Student: The target is an actinomycete transcriptional repressor, possibly just one domain of it: MTPPPGEPAHPTPTEILRARGLRATTARIAIIEALRAAEHPTVEALHRAVAPLGIALTTVYRTLETLEHAGVVWAIHVPETGRTYHVGTHPPHAHLLCESCGRLEDLEGVPPAADWAVPEGFSVAHVQVTVFGTCAACRDAPPA

The starting design is a 69-residue minibinder: SEIMSINIAMYPKDGKINIHVEFRTKDRKVYELEVSIEKDPEKAFDYVKYVIQNPEKIMKEAEKWQREN

Co-folded model of the target and the binder:
């Protein structure tokens, strides 16, 4: 993904937060950094990553809620696991989660975002569609 | 009418496509339902469009589903 002209290629957590009018508290910065370092963590996994910094589980929950409302993070429902979280400002509306390797990939050629516009009278911060299957690399791998 | 997120998961199950739908509202209510559709990706994505384009109907269906499940 190519960033727009004049924007940083990889904004800092502080830049992300201030772009949304949010104070850049130590807890918010640490949680964003942990989200970037992990592959779609659950709240529990994220808490394990930030607990050494003294950040309580309730703070993780509250921060994720704030960040999701602000459009900084978005959630993926994984069957049997529950909600997992991803940092992004411009995610594709659909992703493939590979059941073989666990990677999350953008689904190219999935219907345009205009087909997913919500009706007038509704305000939606984001829409996320996740397809569970097998990625091309795993599909092409020789059987064990 | 104030929906924070719509999260949809599509996965194969028992020869069909299962679709899990979750709406979260800004007042912290969660509406969820699950449907099974024939293994036809076009029909599955048609249902996804229906969900996104009909949030009030889906929230009502979710309330019924949640009472039954």
């Amino acid at each position: 993904m190519t960033p727009p002209p004049g924007e940083p290629a990889h904004p800092t957590p502080t830049e992300i937060l201030r772009a949304r009018g949010l104070r850049a508290t130590t807890a918010r910065i640490a949680i964003i950094e942990a989200l970037r370092a992990a592959e779609h963590p659950t709240v529990e996994a994220l808490h394990r990553a930030v607990a050494p910094l003294g950040i309580a589980l309730t703070t993780v929950y509250r921060t994720l809620e704030t960040l999701e409302h602000a459009g900084v993070v978005w959630a993926i429902h994984v069957p049997e696991t529950g909600r997992t979280y991803h940092v992004g400002t411009h995610p594709p509306h659909a992703h493939l989660l590979c059941e073989s390797c666990g990677r999350l990939e953008d689904l190219e050629g999935v219907p345009p975002a205009a087909d997913w516009a919500v009706p007038e009278g509704f305000s939606v911060a984001h829409v996320q569609v996740t397809v569970f299957g097998t990625c091309a690399a795993c599909r092409d791998a020789p059987p064990a | 009418s104030e929906i924070m997120s719509i999260n949809i998961a599509m996965y194969p199950k028992d020869g069909k496509i299962n679709i899990h739908v979750e709406f979260r509202t800004k007042d912290r209510k969660v509406y969820e339902l699950e449907v099974s559709i024939e293994k036809d990706p076009e029909k599955a994505f048609d249902y996804v469009k229906y969900v996104i384009q009909n949030p009030e109907k889906i929230m009502k269906e979710a309330e019924k589903w949640q009472r039954e499940n």

What site does it cover?

Tutor: The binder's first strand pairs, backbone to backbone, with the target strand from S123 to F132. Its other strands reach target E65, H77 and R83, while its helices rest on target W116, P119 and F122. All structures and outcomes here are computed, not measured.

Student: With the starting design as the current lead, does F45->Y strengthen, weaken or preserve binding?

Tutor: It weakens it, by this estimate. Binder F45, in the first helix, packs against target W116. Tyrosine instead touches and hydrogen-bonds to target D115, so its hydroxyl may draw the ring away from a useful hydrophobic contact.

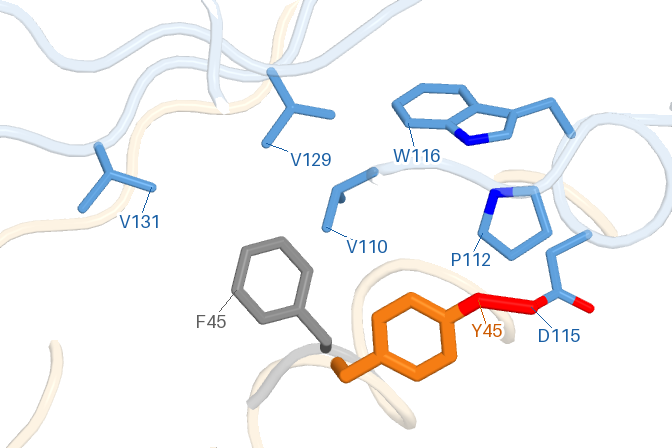
F45->Y near target D115 and W116, with the old side chain gray, the new one orange and target residues blue. In every panel, a dashed line is a polar contact in that particular model; a bond that most other predictions lack is treated as absent in the text.

Student: Which binds more strongly, I6->S + E22->W + R28->H or the current lead?

Tutor: The current lead, by a wide predicted margin. Binder I6 packs against target V124 and V127, while E22 and R28 form salt bridges with target R83 and E65. The mutant has no reliable modelled placement. Losing hydrophobic bulk and both charges could explain that, but the edits cannot be judged separately.

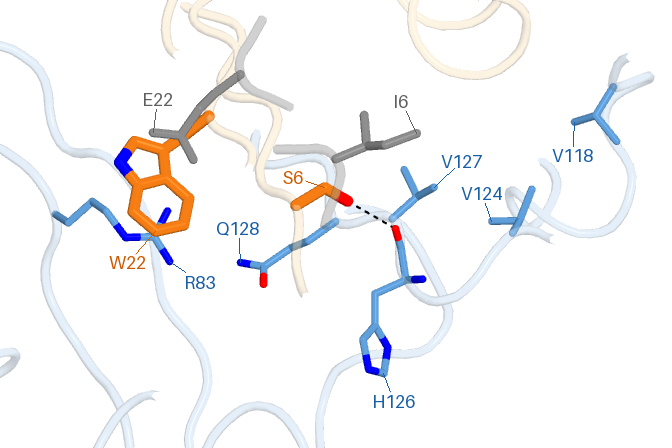
I6->S and E22->W near target R83, V124 and V127.

Student: Does I6->T + M10->Y + P55->V enhance binding?

Tutor: No, predicted binding drops sharply, and where the mutant sits is uncertain. Besides I6, this alters binder M10, against target V131, and P55, in the second helix against target P119 and F122. Any of these hydrophobic contacts might suffer.

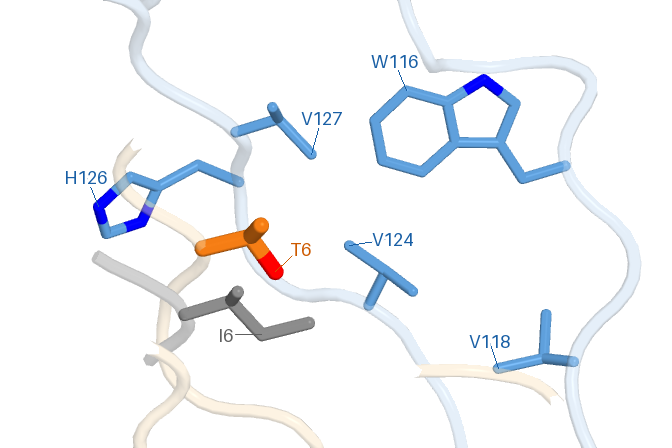
I6->T near target V124 and V127.

Student: Is the binder worse after I6->Y + E22->D + F45->W?

Tutor: No, it is predicted to bind better and becomes the current lead. Binder Y6 keeps the backbone pairing and contacts with target V124 and V127, and D22 still bridges to target R83. W45 reaches target V110 and V129, plausibly filling a hydrophobic patch, though no edit earns individual credit.

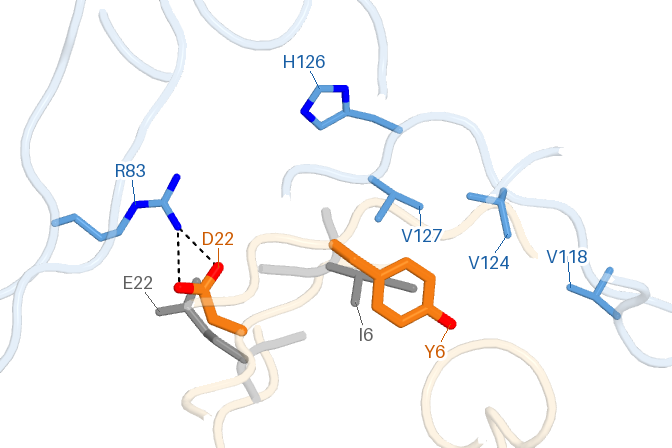
I6->Y and E22->D near target R83, V124 and V127.

Student: How does N7->T + P12->K alter the interaction?

Tutor: The predicted interaction is enhanced, so both edits join the current lead. Binder N7 only grazes the target, whereas threonine, well suited to strands, packs against target A75 and I76 and hydrogen-bonds to R83. Binder P12 brushes target E99 and F132, and lysine makes no lasting contact. T7 therefore seems the likelier contributor.

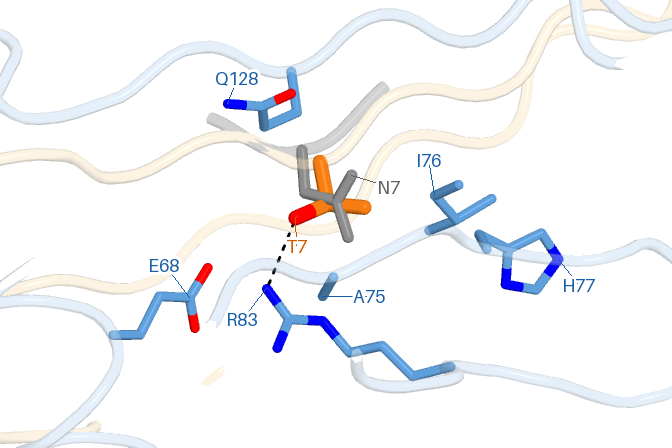
N7->T near target A75, I76 and R83.

Student: Does Q53->V + M59->L make the binder stick better?

Tutor: No, predicted binding stays roughly where it is, as does the current lead. Binder Q53 gives up a hydrogen bond to the backbone of target A117, apparently at little cost. Position 59 only skims target F122 with either side chain.

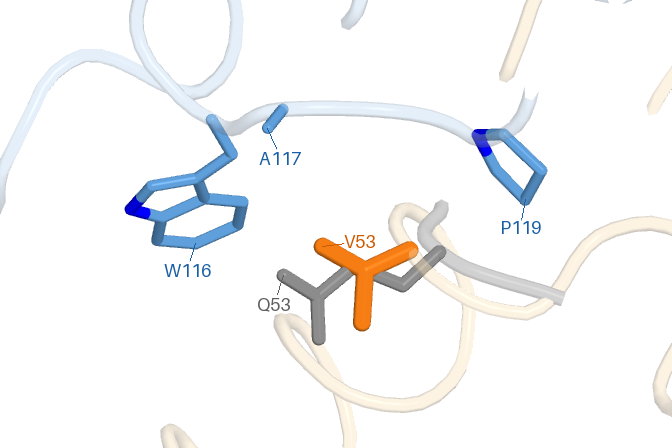
Q53->V near target W116, A117 and P119.

Student: What is your estimate for M4->F + H20->T + P55->L?

Tutor: Binding weakens greatly, by this estimate, and the mutant has no dependable placement. In the current lead, binder M4 and P55 both touch target F122, and H20 lies against target H77. Crowding near F122 or losing the histidine contact could be responsible.

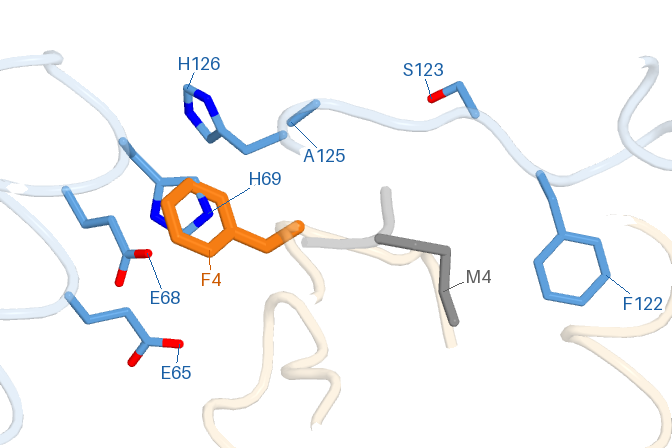
M4->F near target F122, S123 and A125, with the mutant laid onto the earlier design's pose.

Student: How does R28->V + M59->Y rank against the current lead?

Tutor: They look equivalent in the predictions, so neither edit is kept. Binder R28, on the third strand, bridges to target E65 but also sits near the positive R62. Valine simply packs against R62, so lost attraction and relieved repulsion may cancel. Binder Y59 finds no stable contact.

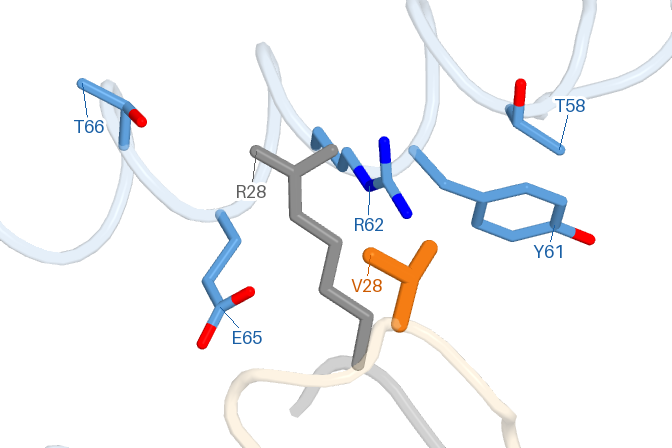
R28->V near target R62 and E65.

Student: Does T7->N + M10->I + D22->E enhance binding?

Tutor: No, it reduces predicted binding. Binder N7 hydrogen-bonds to the backbone of target A75 and H77, but loses threonine's packing and its bond to R83. I10 adds contact with target V129, and E22 keeps the salt bridge. That points toward position 7, without isolating it.

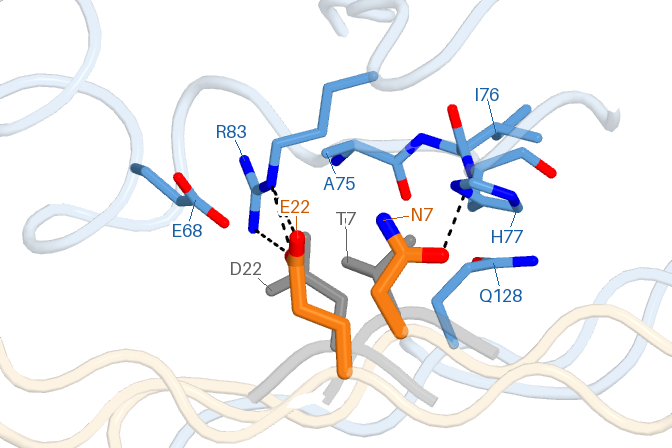
T7->N and D22->E near target A75, I76, H77 and R83.

Student: Is the binder worse after P55->I alone?

Tutor: Yes, it is predicted to bind far worse, with no trustworthy placement. Proline's compact ring sits against target P119 and F122. Isoleucine is hydrophobic too, but may fit poorly there or fail to shape the binder's helix as proline does.

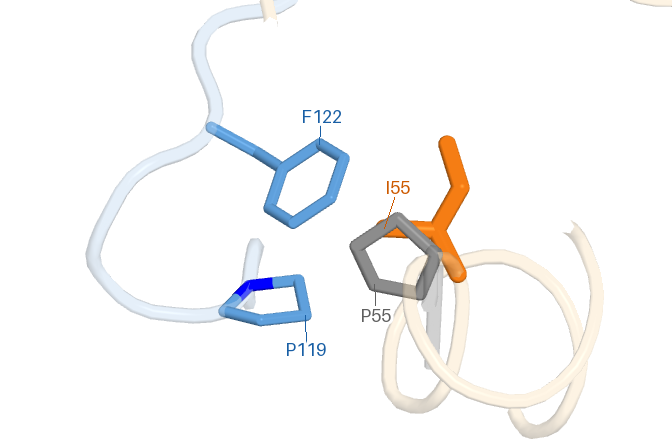
P55->I near target P119 and F122.

Student: How does M4->I alter the interaction?

Tutor: It leaves the predicted strength essentially unaltered and is not adopted. Isoleucine keeps the backbone bond to target A125, while losing methionine's bond to S123 and contact with F122. Those seem dispensable at this position.

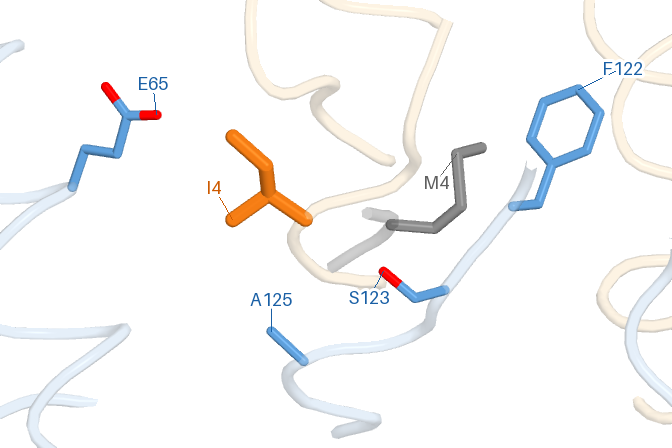
M4->I near target F122, S123 and A125.

Student: Does E2->K + D22->E make the binder stick better?

Tutor: No, predicted binding is about level, so the current lead stands. Binder K2 retains backbone bonds to target G121 and S123 and packing against F122, none of which needs a particular charge. Either acid at binder position 22 reaches target R83.

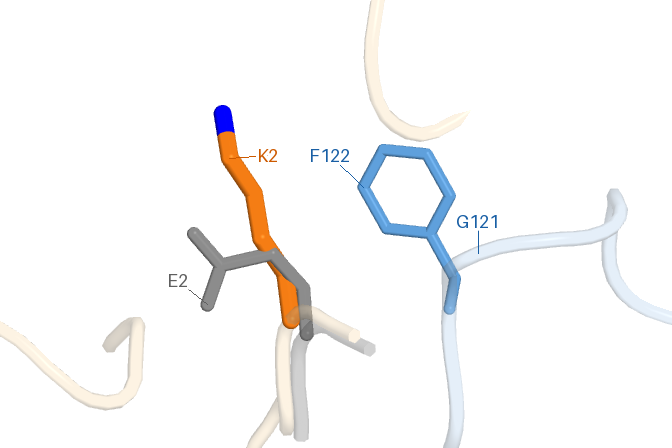
E2->K near target G121 and F122.

Student: Does P55->V alone strengthen, weaken or preserve binding?

Tutor: It weakens it, by this estimate, though less than isoleucine does. Valine still touches target P119 and F122, but binder Q53 loses its bond to target A117. Proline's shape or backbone constraint seems to matter, with the larger replacement tolerated less.

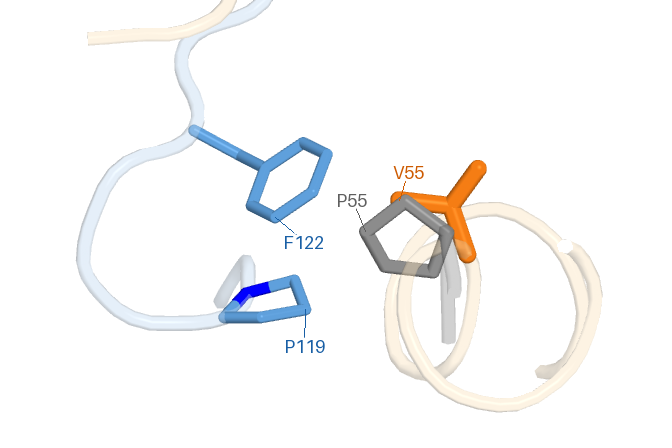
P55->V near target P119 and F122.

Student: Which binds more strongly, F23->L or the current lead?

Tutor: The mutant appears stronger in the predictions and becomes the current lead. Neither side chain at this second-strand position holds contact with the target. Binder S1 takes over from E2 against target G121 and F122, but the weaker T7->N + M10->I + D22->E mutant shows that shift too. The contacts do not explain the gain.

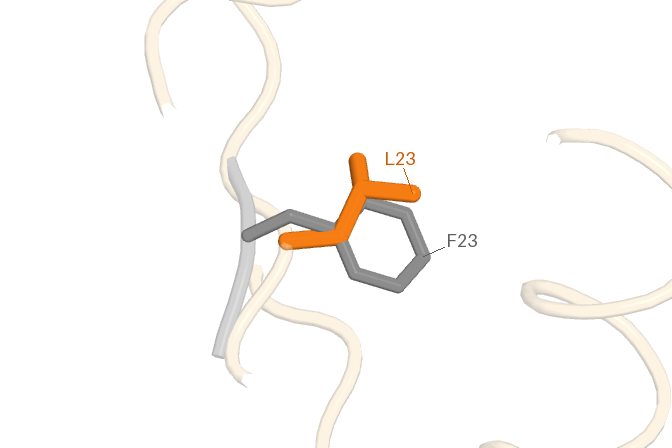
F23->L, with no target residue close enough to draw.

Student: Does S1->I + M10->Q + V48->Y enhance binding?

Tutor: No, predicted binding falls. Binder positions 1 and 10 keep their contacts, although polar glutamine now lies against target V131. Y48, in the first helix, still touches target W116 and adds V129, while binder W45 loses V131. Tyrosine may crowd W45, or glutamine may suit this hydrophobic surface poorly.

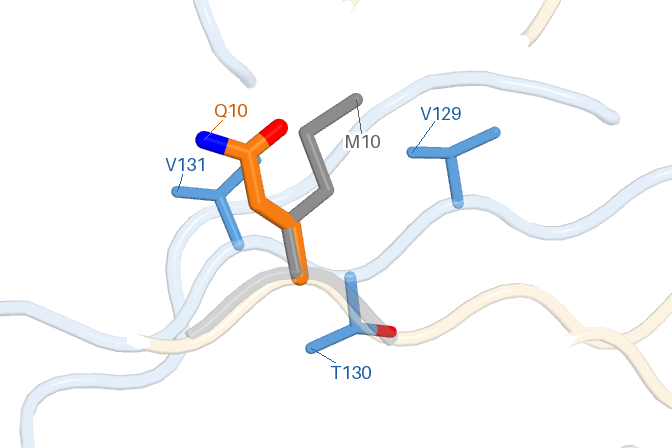
M10->Q near target V129, T130 and V131.

Student: Is the binder worse after A9->S + R24->Y + K26->S?

Tutor: Yes, it is expected to bind worse. Binder S9 still touches target F132 but trades alanine's packing on H77 for a hydrogen bond to its backbone. Y24 drops arginine's contact with target R83, along with the repulsion, and loop residue 26 loses a faint touch on target H69. Lost packing may outweigh the polar gains.

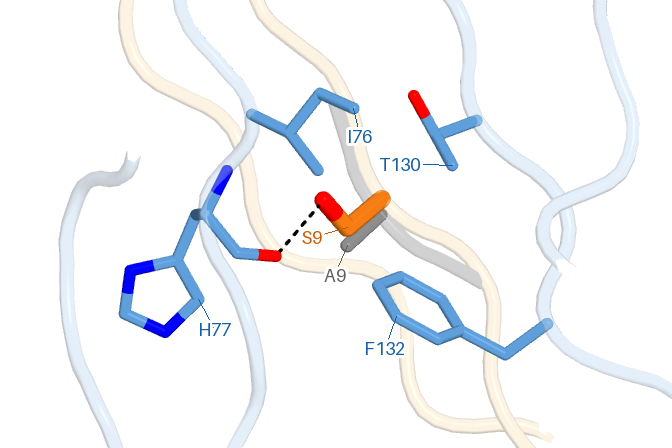
A9->S near target H77 and F132.

Student: How does M4->G + Y6->Q + Q53->L alter the interaction?

Tutor: The predicted interaction is diminished. Binder G4 loses packing on target H69 and the backbone bond to H126. Q6 stays paired but no longer covers target V124 and V127. L53 still touches target W116 without bonding to its backbone, and binder S1 loses its contacts. Flexible glycine and reduced hydrophobic cover could both loosen the strand.

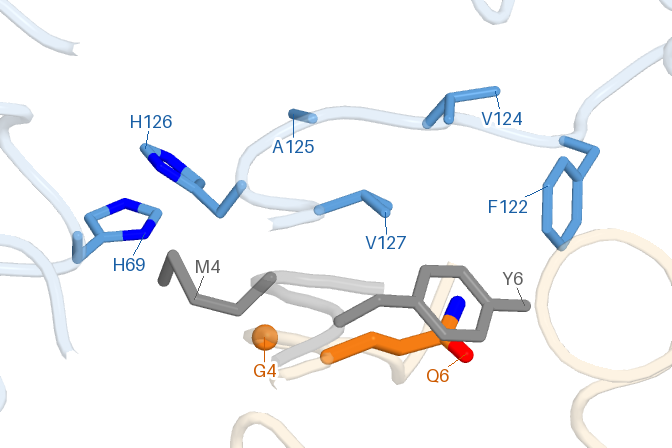
Y6->Q and M4->G near target H69, V124, H126 and V127.

Student: Which design is best overall?

Tutor: The one carrying I6->Y + N7->T + P12->K + E22->D + F23->L + F45->W. It is predicted to bind far better than the start, with a confidently modelled interface: SEIMSYTIAMYKKDGKINIHVDLRTKDRKVYELEVSIEKDPEKAWDYVKYVIQNPEKIMKEAEKWQREN

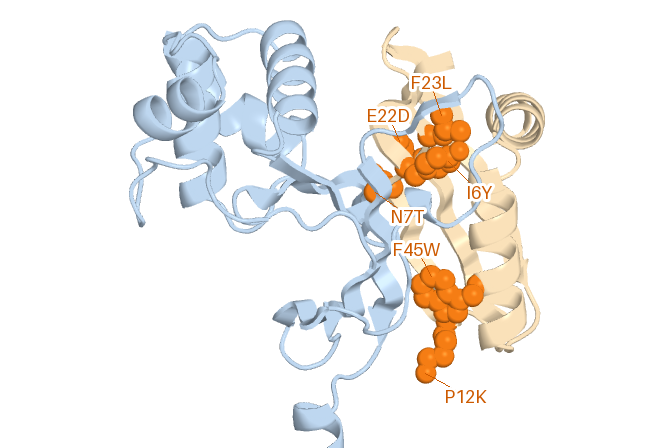
The final complex, with the target pale blue, the binder pale orange and side chains that differ from the start as orange spheres.

Student: What does this target want from a binder?

Tutor: The predictions favor a strand paired along target G121 to F132, with hydrophobic side chains at binder positions 6 and 10 covering target V124, V127 and V131. They also favor threonine at binder 7 beside target A75 and I76, alanine at 9 against H77, and either acid at 22 facing R83.

In the binder's helices, they favor tryptophan at 45, against target L107, V110, W116, V129 and V131, and proline at 55, against P119 and F122. Leucine at binder 23 helps for unclear reasons, while positions 2, 28 and 59 look tolerant.

The clearest things to avoid are valine or isoleucine at 55 and tyrosine at 45. Serine, threonine or glutamine at 6 and glycine at 4 also look unfavorable, though that evidence comes only from combined edits.